Side-chain changes in an antibody Fv designed against ThiS

The target is the bacterial sulfur carrier protein ThiS.

Target sequence: MRVRYGQQEYEFAERMSVRKLLERLGVLPETVVVVRNEEIVTEDEMLDINDEVELIRVVSGGRAGV

Starting heavy chain (HC) and light chain (LC), each numbered sequentially: VH: QVQLQESGPGLVKPSETLSLTCTVSGGSIRHFLYSWGWIRQPPGKGLEWIGSIRYLVGTEYNPSLKSRVTISVDTSKNQFSLKMNSMTAADTAVYYCARARLLLDGNELFLGNDHTAYWGQGTLVTVSS VL: QSALTQPPSVSGAPGQRVAISCTGSSANIGAGYDVHWYQQLPRTAPKLLIYGNDQRPSGVPDRFSGSQSGTSASLVITGLQPEDEADYFCQSFDSSLNSLVFGTGTKVTVL

Backbone model:
């Protein structure tokens, strides 16, 4: 699967759960939305080797945040 | 093109529960960029946000209504719904379902900046004895 | 008391300029939350007119413009036309209420 997180790109040649992916990348689940093929997926869903996955940060507040 | 259609009763008795459904066509209710909301407008008055749902993320409600409102999703029908308990005459309004787009800037979603480009036609709900 | 306040009405002759204010606070517009504007023609659903303070969706004429400064926002209509007679609402988010908020609404009358 291909995984994008900001400017970082990763490739994995194995199936894994969303939870496992986040553990491998050291990403806290509450800080991101995990998107597979433009749809949100939960921590328990399985990701396949052909999936396109994006981690999108969630920010509260106005545009600048400060 | 995305289309939204409200359905449900036009007349509700005082103290009863309003139940409305919004059917979404031409787009997926699961899409991460959108929130799905209910907005009402009493006759001759302004717009009031009731609440919104983001699939698999959760719901947000207007604090003044939160104690009696529930919004839910049925992905198998591509629908979302509103339940509002304890209806009174003050709840008489046109009820709109709507799709809002979240602000995505780079790889970040900035919550609280959503705008609503797609509105249903609205359904008048009258609360009358 | 509403989180976003608008004048109840404004009017102008065809071809003139009108401006609609949206007065907020440090908890909403002043906190950096975007302002969006909706046009509501008689007996119709609201239509998105301006988003992200100053962006026009496709199909909205360039005689409509939005701006934001400090805790307030403004919608300007130049070259006013009879079909612009409608209600106009601003919208933002209020962090102290933790709620999406609409302005009080402004009726534009074309003389």
């Amino acid at each position: 699967m291909r995984v994008r997180y900001g400017q970082q790109e990763y490739e994995f040649a194995e199936r894994m759960s969303v939870r496992k992916l986040l553990e491998r990348l050291g990403v806290l689940p509450e800080t991101v939305v995990v998107v597979r093929n433009e749809e949100i997926v939960t921590e328990d869903e399985m990701l396949d080797i052909n999936d396109e996955v994006e981690l999108i940060r969630v920010v509260s507040g106005g545009r600048a945040g400060v | 093109q995305v289309q939204l259609q409200e359905s449900g009763p036009g007349l509700v008795k005082p103290s009863e529960t309003l139940s409305l459904t919004c059917t979404v066509s031409g787009g997926s209710i699961r899409h991460f960029l959108y929130s799905w909301g209910w907005i009402r407008q009493p006759p001759g008055k302004g717009l009031e946000w009731i609440g919104s749902i983001r699939y698999l993320v959760g719901t947000e409600y207007n604090p003044s209504l939160k104690s009696r409102v529930t919004i839910s999703v049925d992905t198998s029908k591509n629908q979302f719904s509103l339940k509002m308990n304890s209806m009174t005459a003050a709840d008489t309004a046109v009820y709109y379902c709507a799709r809002a787009r979240l602000l995505l800037d780079g790889n970040e979603l900035f919550l609280g900046n959503d705008h609503t480009a797609y509105w249903g036609q609205g359904t008048l709900v009258t609360v009358s004895s | 008391q509403s989180a976003l306040t608008q004048p109840p009405s404004v009017s102008g002759a065809p071809g003139q300029r009108v401006a609609i204010s949206c007065t907020g606070s440090s908890a909403n517009i002043g906190a950096g939350y975007d302002v969006h504007w909706y046009q509501q023609l008689p007996r119709t659903a609201p239509k998105l007119l301006i988003y992200g303070n100053d962006q026009r969706p496709s199909g909205v004429p360039d005689r409509f413009s939005g701006s934001q400064s400090g805790t307030s926002a403004s919608l300007v209509i130049t070259g006013l036309q009879p079909e612009d007679e409608a209600d106009y609402f601003c919208q933002s988010f209020d962090s102290s209420l933790n709620s999406l908020v609409f302005g009080t609404g402004t009726k534009v009358t074309v003389l």

All structures and outcomes are computed rather than measured, with each effect inferred by comparing scores for predicted interfaces.

Trial 1 makes the change HC Arg30Gln in the starting design, which is the first template. The arginine, in CDR-H1, lies against ThiS Glu39. The variant is predicted to bind worse. Glutamine keeps that contact and adds a backbone hydrogen bond with ThiS Ile40, but it gives up a positive charge beside an acidic residue, which probably costs more than the bond returns.

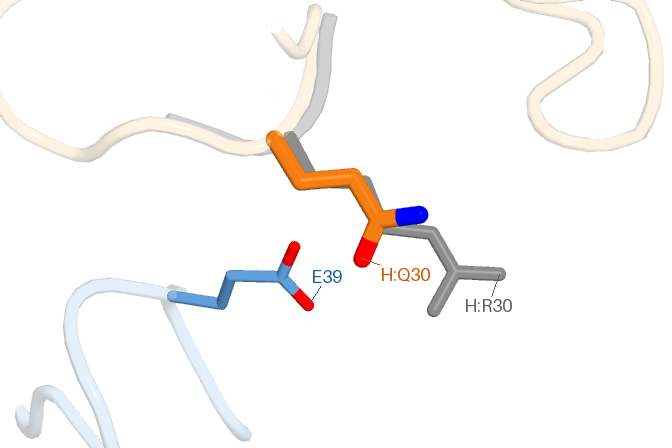
HC Arg30Gln is shown near ThiS Glu39, with the old side chain in gray, the new one in orange and the target in blue. Dashes in these pictures mark polar contacts in a single prediction; the text counts only contacts that most of the models share.

Trial 2 tests HC Leu109Pro in CDR-H3. The leucine rests on ThiS Ile56, and its backbone hydrogen-bonds to that of ThiS Arg57 and Val59. By the score, the variant is far inferior. The model cannot place it reliably on the target. Proline lacks an amide hydrogen and restricts the backbone, so it likely disrupts this strand-like pairing.

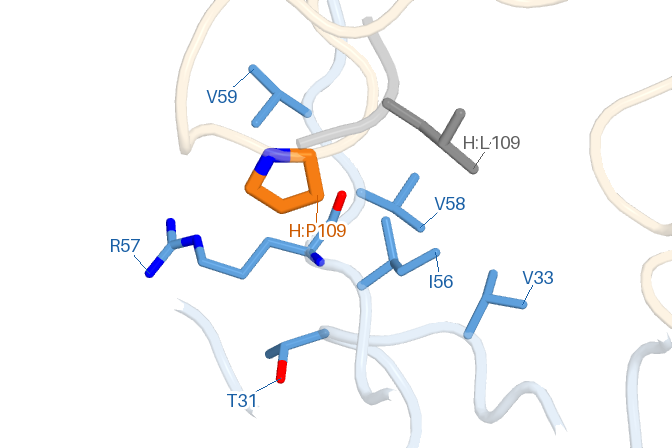
HC Leu109Pro is laid onto the template's pose near ThiS Ile56, Arg57, Val58 and Val59.

Trial 3 combines HC Leu109Val, at the same position over ThiS Ile56, with LC Asp34Gln in CDR-L1, where the aspartate forms a salt bridge with ThiS Arg63. The pair is predicted to bind much worse, and again no dependable binding geometry emerges. Valine can still make backbone hydrogen bonds but has a shorter reach, while glutamine lacks the charge for a salt bridge. Either change, or both, could be responsible.

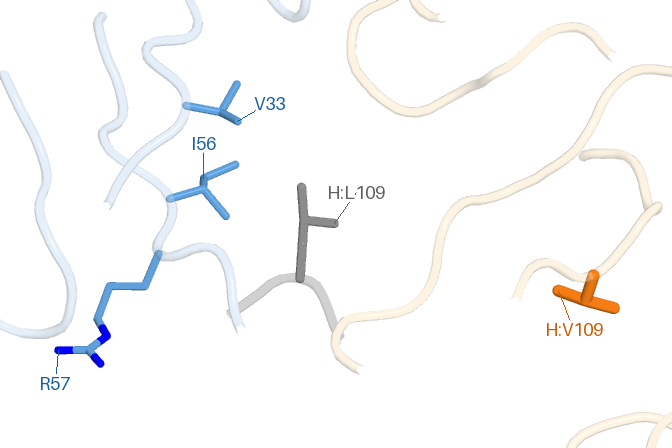
HC Leu109Val is overlaid on the template's pose beside ThiS Val33, Ile56 and Arg57.

Trial 4 introduces LC Gly52Glu in CDR-L2, where the glycine only grazes ThiS Arg63. This variant is predicted to bind better and becomes the template. The glutamate makes no consistent contact with the target in this model. Elsewhere, HC Arg30 gains a salt bridge with ThiS Glu39, and HC Asn113 loses its hydrogen bond to the backbone of ThiS Gly61. Negative charge near Arg63 may help, but the contacts do not directly explain the gain.

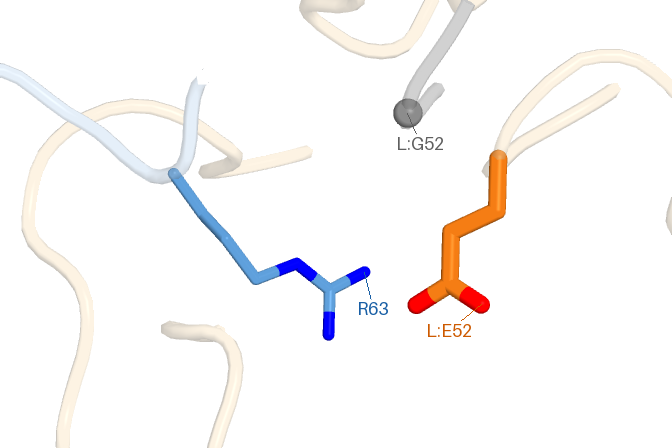
LC Gly52Glu is shown with ThiS Arg63.

Trial 5 makes the change HC Phe32Val in CDR-H1. The phenylalanine sits against ThiS Val35, Glu38, Ile40 and Ile56 and shares a backbone hydrogen bond with Glu38. Predicted binding is much worse. Valine retains the hydrogen bond and still reaches Val35 and Ile40, but no longer packs against Glu38 or Ile56. This largely hydrophobic patch appears to need a bigger side chain to cover it.

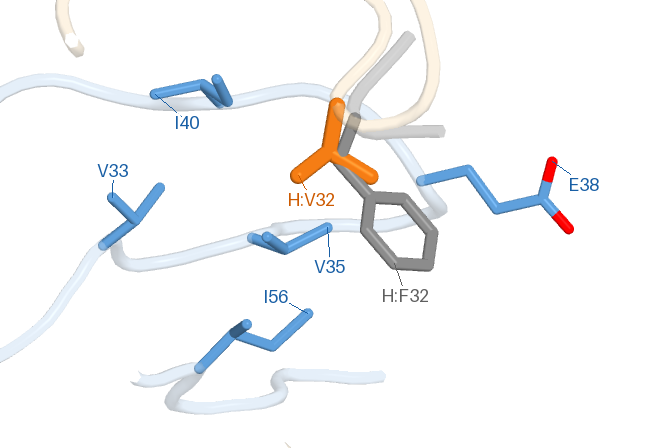
HC Phe32Val is shown among ThiS Val33, Val35, Glu38, Ile40 and Ile56.

Trial 6 pairs HC Tyr55Gly in CDR-H2 with HC Asn113His in CDR-H3. The tyrosine leans on ThiS Ile40, and the asparagine lightly brushes ThiS Gly62 and Arg63. The variant is superior by the score, and both changes enter the template. Glycine hardly reaches Ile40, whereas histidine hydrogen-bonds to the backbone of ThiS Gly61 and lies against Gly62. HC Arg30 and LC Gly32 gain hydrogen bonds to the target backbone at Ile40 and Arg63, respectively, and Arg30 is no longer close to the like-charged ThiS Arg36. CDR-H2 gives up some packing. A better grip on the target's exposed backbone may explain the gain, but neither change can be credited alone.

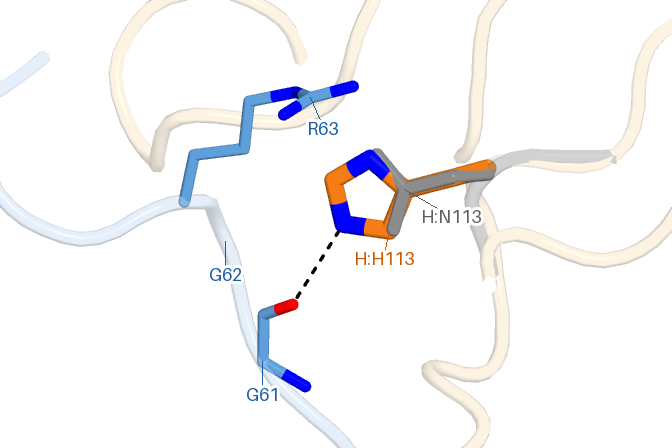
HC Asn113His is shown by ThiS Gly61, Gly62 and Arg63, with the earlier binder laid onto the new pose.

Trial 7 applies HC Phe110Tyr and HC Leu111Pro in CDR-H3. The phenylalanine contacts ThiS Val59, while the leucine covers ThiS Val58 and makes a backbone hydrogen bond with Val59. Together they are predicted to bind worse. Both new side chains keep the packing, but the bond to Val59 disappears, as does one from LC Tyr33 to the backbone of ThiS Gly61. Proline's missing amide hydrogen is a plausible cause.

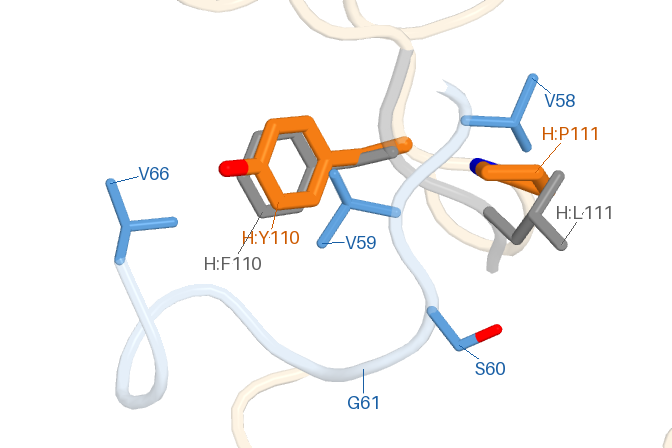
HC Phe110Tyr and Leu111Pro are shown with ThiS Val58, Val59, Ser60, Gly61 and Val66.

Trial 8 tests HC Leu111Pro alone, replacing the leucine that meets ThiS Val58 and Val59. The result is inferior to the template by the score. Proline again stays against Val58 and loses the hydrogen bond with Val59. It is thus sufficient to lower the score without Phe110Tyr, and the backbone pairing seems to matter even when hydrophobic contact is preserved.

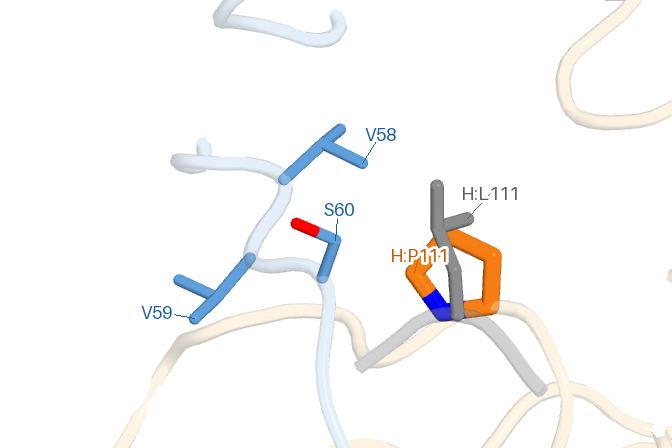
HC Leu111Pro is shown beside ThiS Val58, Val59 and Ser60.

Trial 9 makes the change HC Leu104Thr in CDR-H3, at a leucine in only marginal contact with ThiS Ile56. Predicted binding is about the same, and the template is kept. Threonine has no lasting contact with the target. HC Leu111 gains packing against ThiS Val59, while HC Leu103 loses its contact with ThiS Arg63. The leucine at 104 probably contributes too little for a smaller, polar residue to matter.

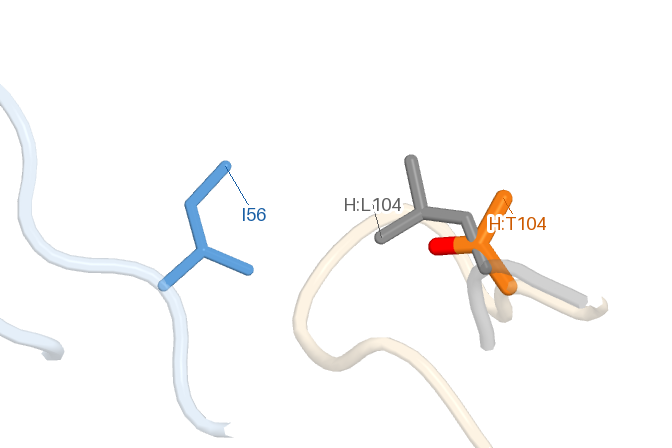
HC Leu104Thr is shown near ThiS Ile56.

Trial 10 combines HC His31Val in CDR-H1 with LC Glu52Asp. The histidine skims ThiS Glu38 and Ile40, and in the current template the glutamate forms a salt bridge with ThiS Arg63. The score marks this variant as far inferior. Aspartate preserves the salt bridge, and valine just reaches Ile40. However, HC Ser28 loses its hydrogen bond to ThiS Glu39, and HC Phe32 loses both its packing and its backbone bond with Glu38. These losses cluster in CDR-H1, suggesting that His31 helps position the loop, although neither change is tested separately.

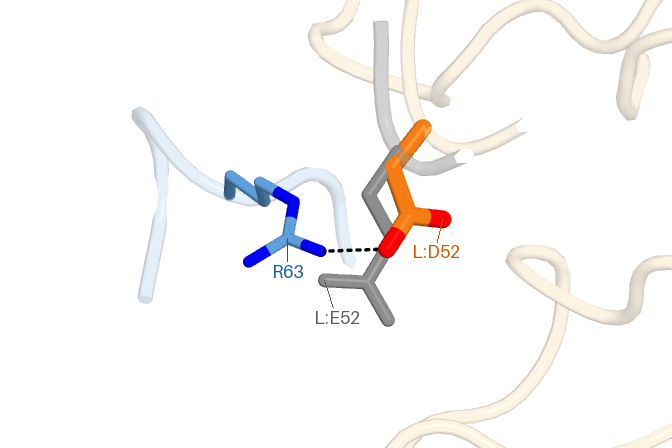
LC Glu52Asp is shown with ThiS Arg63.

Trial 11 joins HC Leu103Lys, at a CDR-H3 leucine that rests against ThiS Arg63, to HC Leu111Pro, at the leucine paired with ThiS Val59. This combination is predicted to bind worse. Lysine finds no stable partner, proline again forfeits the Val59 bond, and the binder shifts. HC Leu109 now reaches ThiS Val33, but HC His113 and LC Gly32 lose their hold on the target from Gly61 to Arg63. Repulsion between lysine and Arg63 is possible, but the proline is already unfavorable on its own.

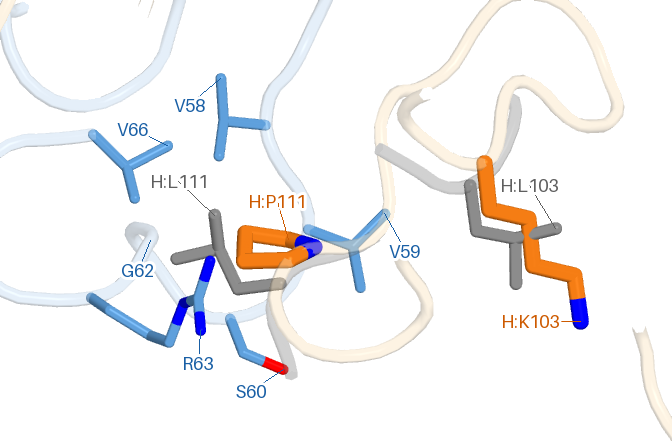
HC Leu103Lys and Leu111Pro are shown with ThiS Val58, Val59, Ser60, Gly62 and Arg63.

Trial 12 introduces HC Leu104Tyr, returning to the leucine at the fringe of ThiS Ile56. By the score the variant is superior, and it becomes the template. Tyrosine settles against Ile56, and HC Leu109 gains contact with ThiS Val58, although HC Leu103 loses its contact with ThiS Arg63. The larger ring probably covers hydrophobic surface that neither leucine nor threonine reaches well.

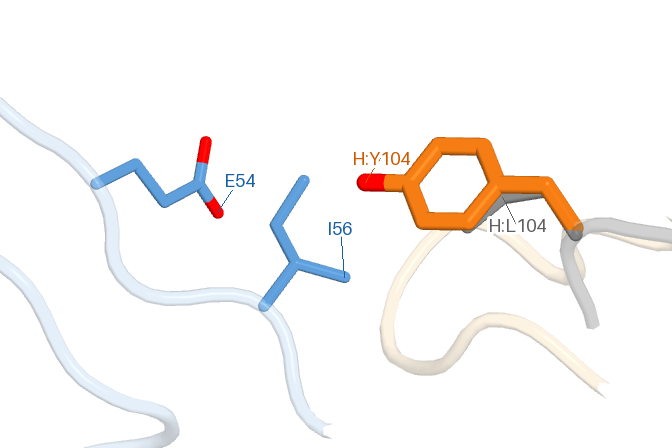
HC Leu104Tyr is shown beside ThiS Glu54 and Ile56.

Trial 13 tests LC Glu52Gln, neutralizing a side chain that is salt-bridged to ThiS Arg63. The score is essentially unchanged, so the glutamate stays. Glutamine makes only slight contact with Arg63. The salt bridge therefore seems dispensable, perhaps because LC Asp34 also pairs with this arginine, and charge alone is unlikely to account for the gain in trial 4.

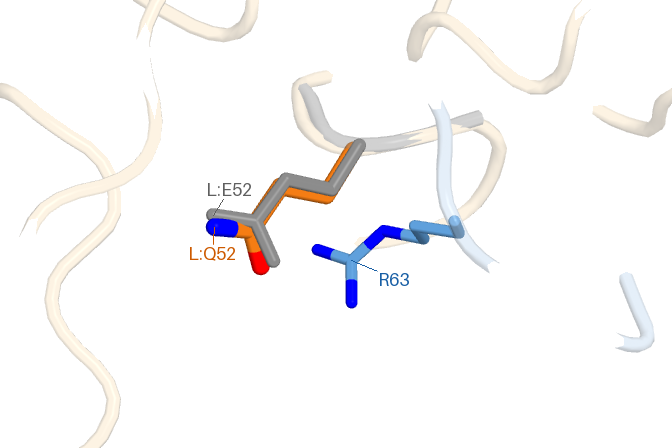
LC Glu52Gln is shown with ThiS Arg63.

Trial 14 pairs HC Phe32Ile with LC Gly32Glu. The phenylalanine spans ThiS Val35, Glu38, Ile40 and Ile56, and the glycine, in CDR-L1, shares a backbone hydrogen bond with ThiS Arg63. The variant is predicted to bind much worse. Glutamate keeps that bond and adds contacts with ThiS Gly62 and Ala64. Isoleucine retains only Ile40 and Ile56, losing Val35 and the backbone bond with Glu38. HC Ser28 also loses its bond to ThiS Glu39, and HC Arg30 comes close to ThiS Arg36. Given trial 5, removal of the aromatic ring is the likelier cause, though the glutamate's effect is not isolated.

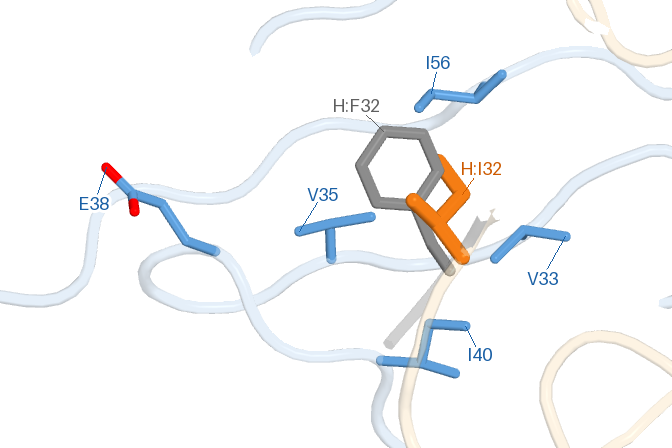
HC Phe32Ile is shown among ThiS Val33, Val35, Glu38, Ile40 and Ile56.

Trial 15 makes the change LC Gly30Asn in CDR-L1, where the glycine has no regular contact with the target. The variant scores about level with the template and is not adopted. Asparagine also stays clear of ThiS, consistent with a position outside the interface.

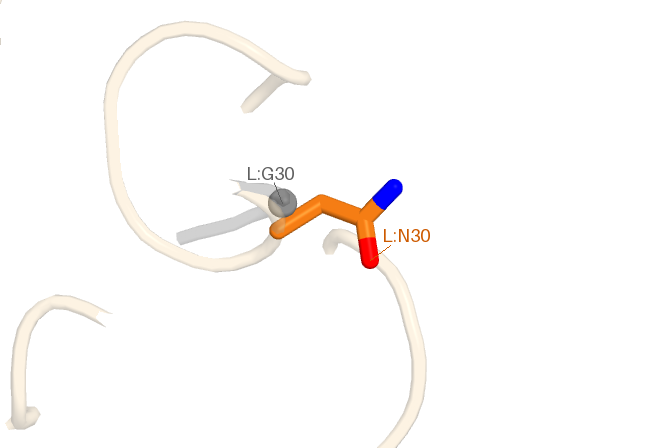
LC Gly30Asn is shown, with no target residue close enough to be drawn.

Trial 16 tests LC Tyr33Phe in CDR-L1, where the tyrosine lies over ThiS Gly61 and Gly62. Predicted binding hardly changes, and the tyrosine is retained. Phenylalanine covers the same glycines, which suggests that the flat ring matters more than the hydroxyl.

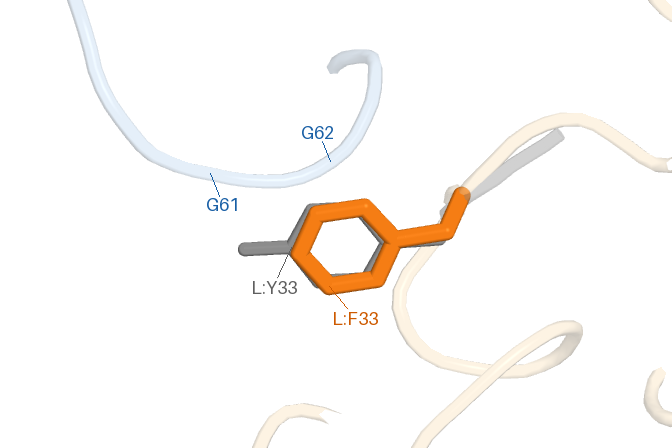
LC Tyr33Phe is shown against ThiS Gly61 and Gly62.

The best design is the template from trial 12, carrying HC Tyr55Gly, Leu104Tyr and Asn113His together with LC Gly52Glu. It is predicted to bind much better than the starting design, and its interface is modelled with confidence.

Final sequences: VH: QVQLQESGPGLVKPSETLSLTCTVSGGSIRHFLYSWGWIRQPPGKGLEWIGSIRGLVGTEYNPSLKSRVTISVDTSKNQFSLKMNSMTAADTAVYYCARARLLYDGNELFLGHDHTAYWGQGTLVTVSS VL: QSALTQPPSVSGAPGQRVAISCTGSSANIGAGYDVHWYQQLPRTAPKLLIYENDQRPSGVPDRFSGSQSGTSASLVITGLQPEDEADYFCQSFDSSLNSLVFGTGTKVTVL

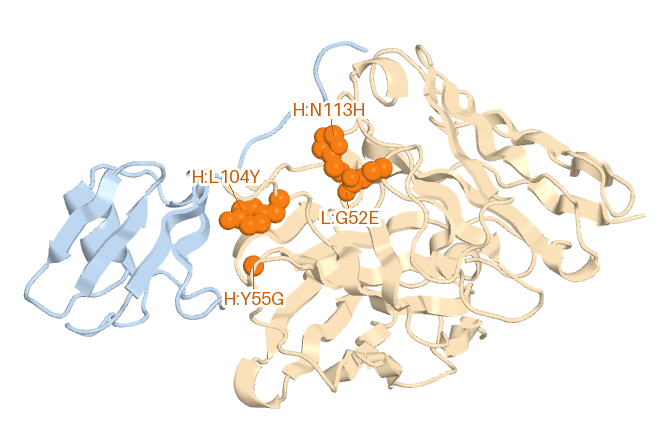
The final complex is shown with ThiS in pale blue, the binder in pale orange and side chains that differ from the start as orange spheres.

The predictions favor a binder whose CDR-H3 pairs with the ThiS backbone at Arg57 and Val59, with leucines at HC 109 and 111 covering ThiS Ile56 and Val58. Alongside them, HC Glu108 forms a salt bridge with Arg57 and HC Phe110 contacts Val59. The hydrophobic patch of ThiS Val35, Ile40 and Ile56 favors large aromatic residues, with phenylalanine at HC 32 and tyrosine at HC 104. The acidic edge at ThiS Glu39 and Glu45 suits arginine at HC 30. Along the target's tail, the best design places rings from HC His113 and LC Tyr33 against the glycines, with phenylalanine equally acceptable at LC 33. It offers Arg63 an aspartate at LC 34 and a glutamate at LC 52, where glutamine does about as well.

The predictions disfavor proline at HC 109 or 111, smaller branched residues at HC 32 and glutamine at HC 30. HC His31Val, HC Leu109Val and LC Asp34Gln also warrant caution, although each appears only alongside another change.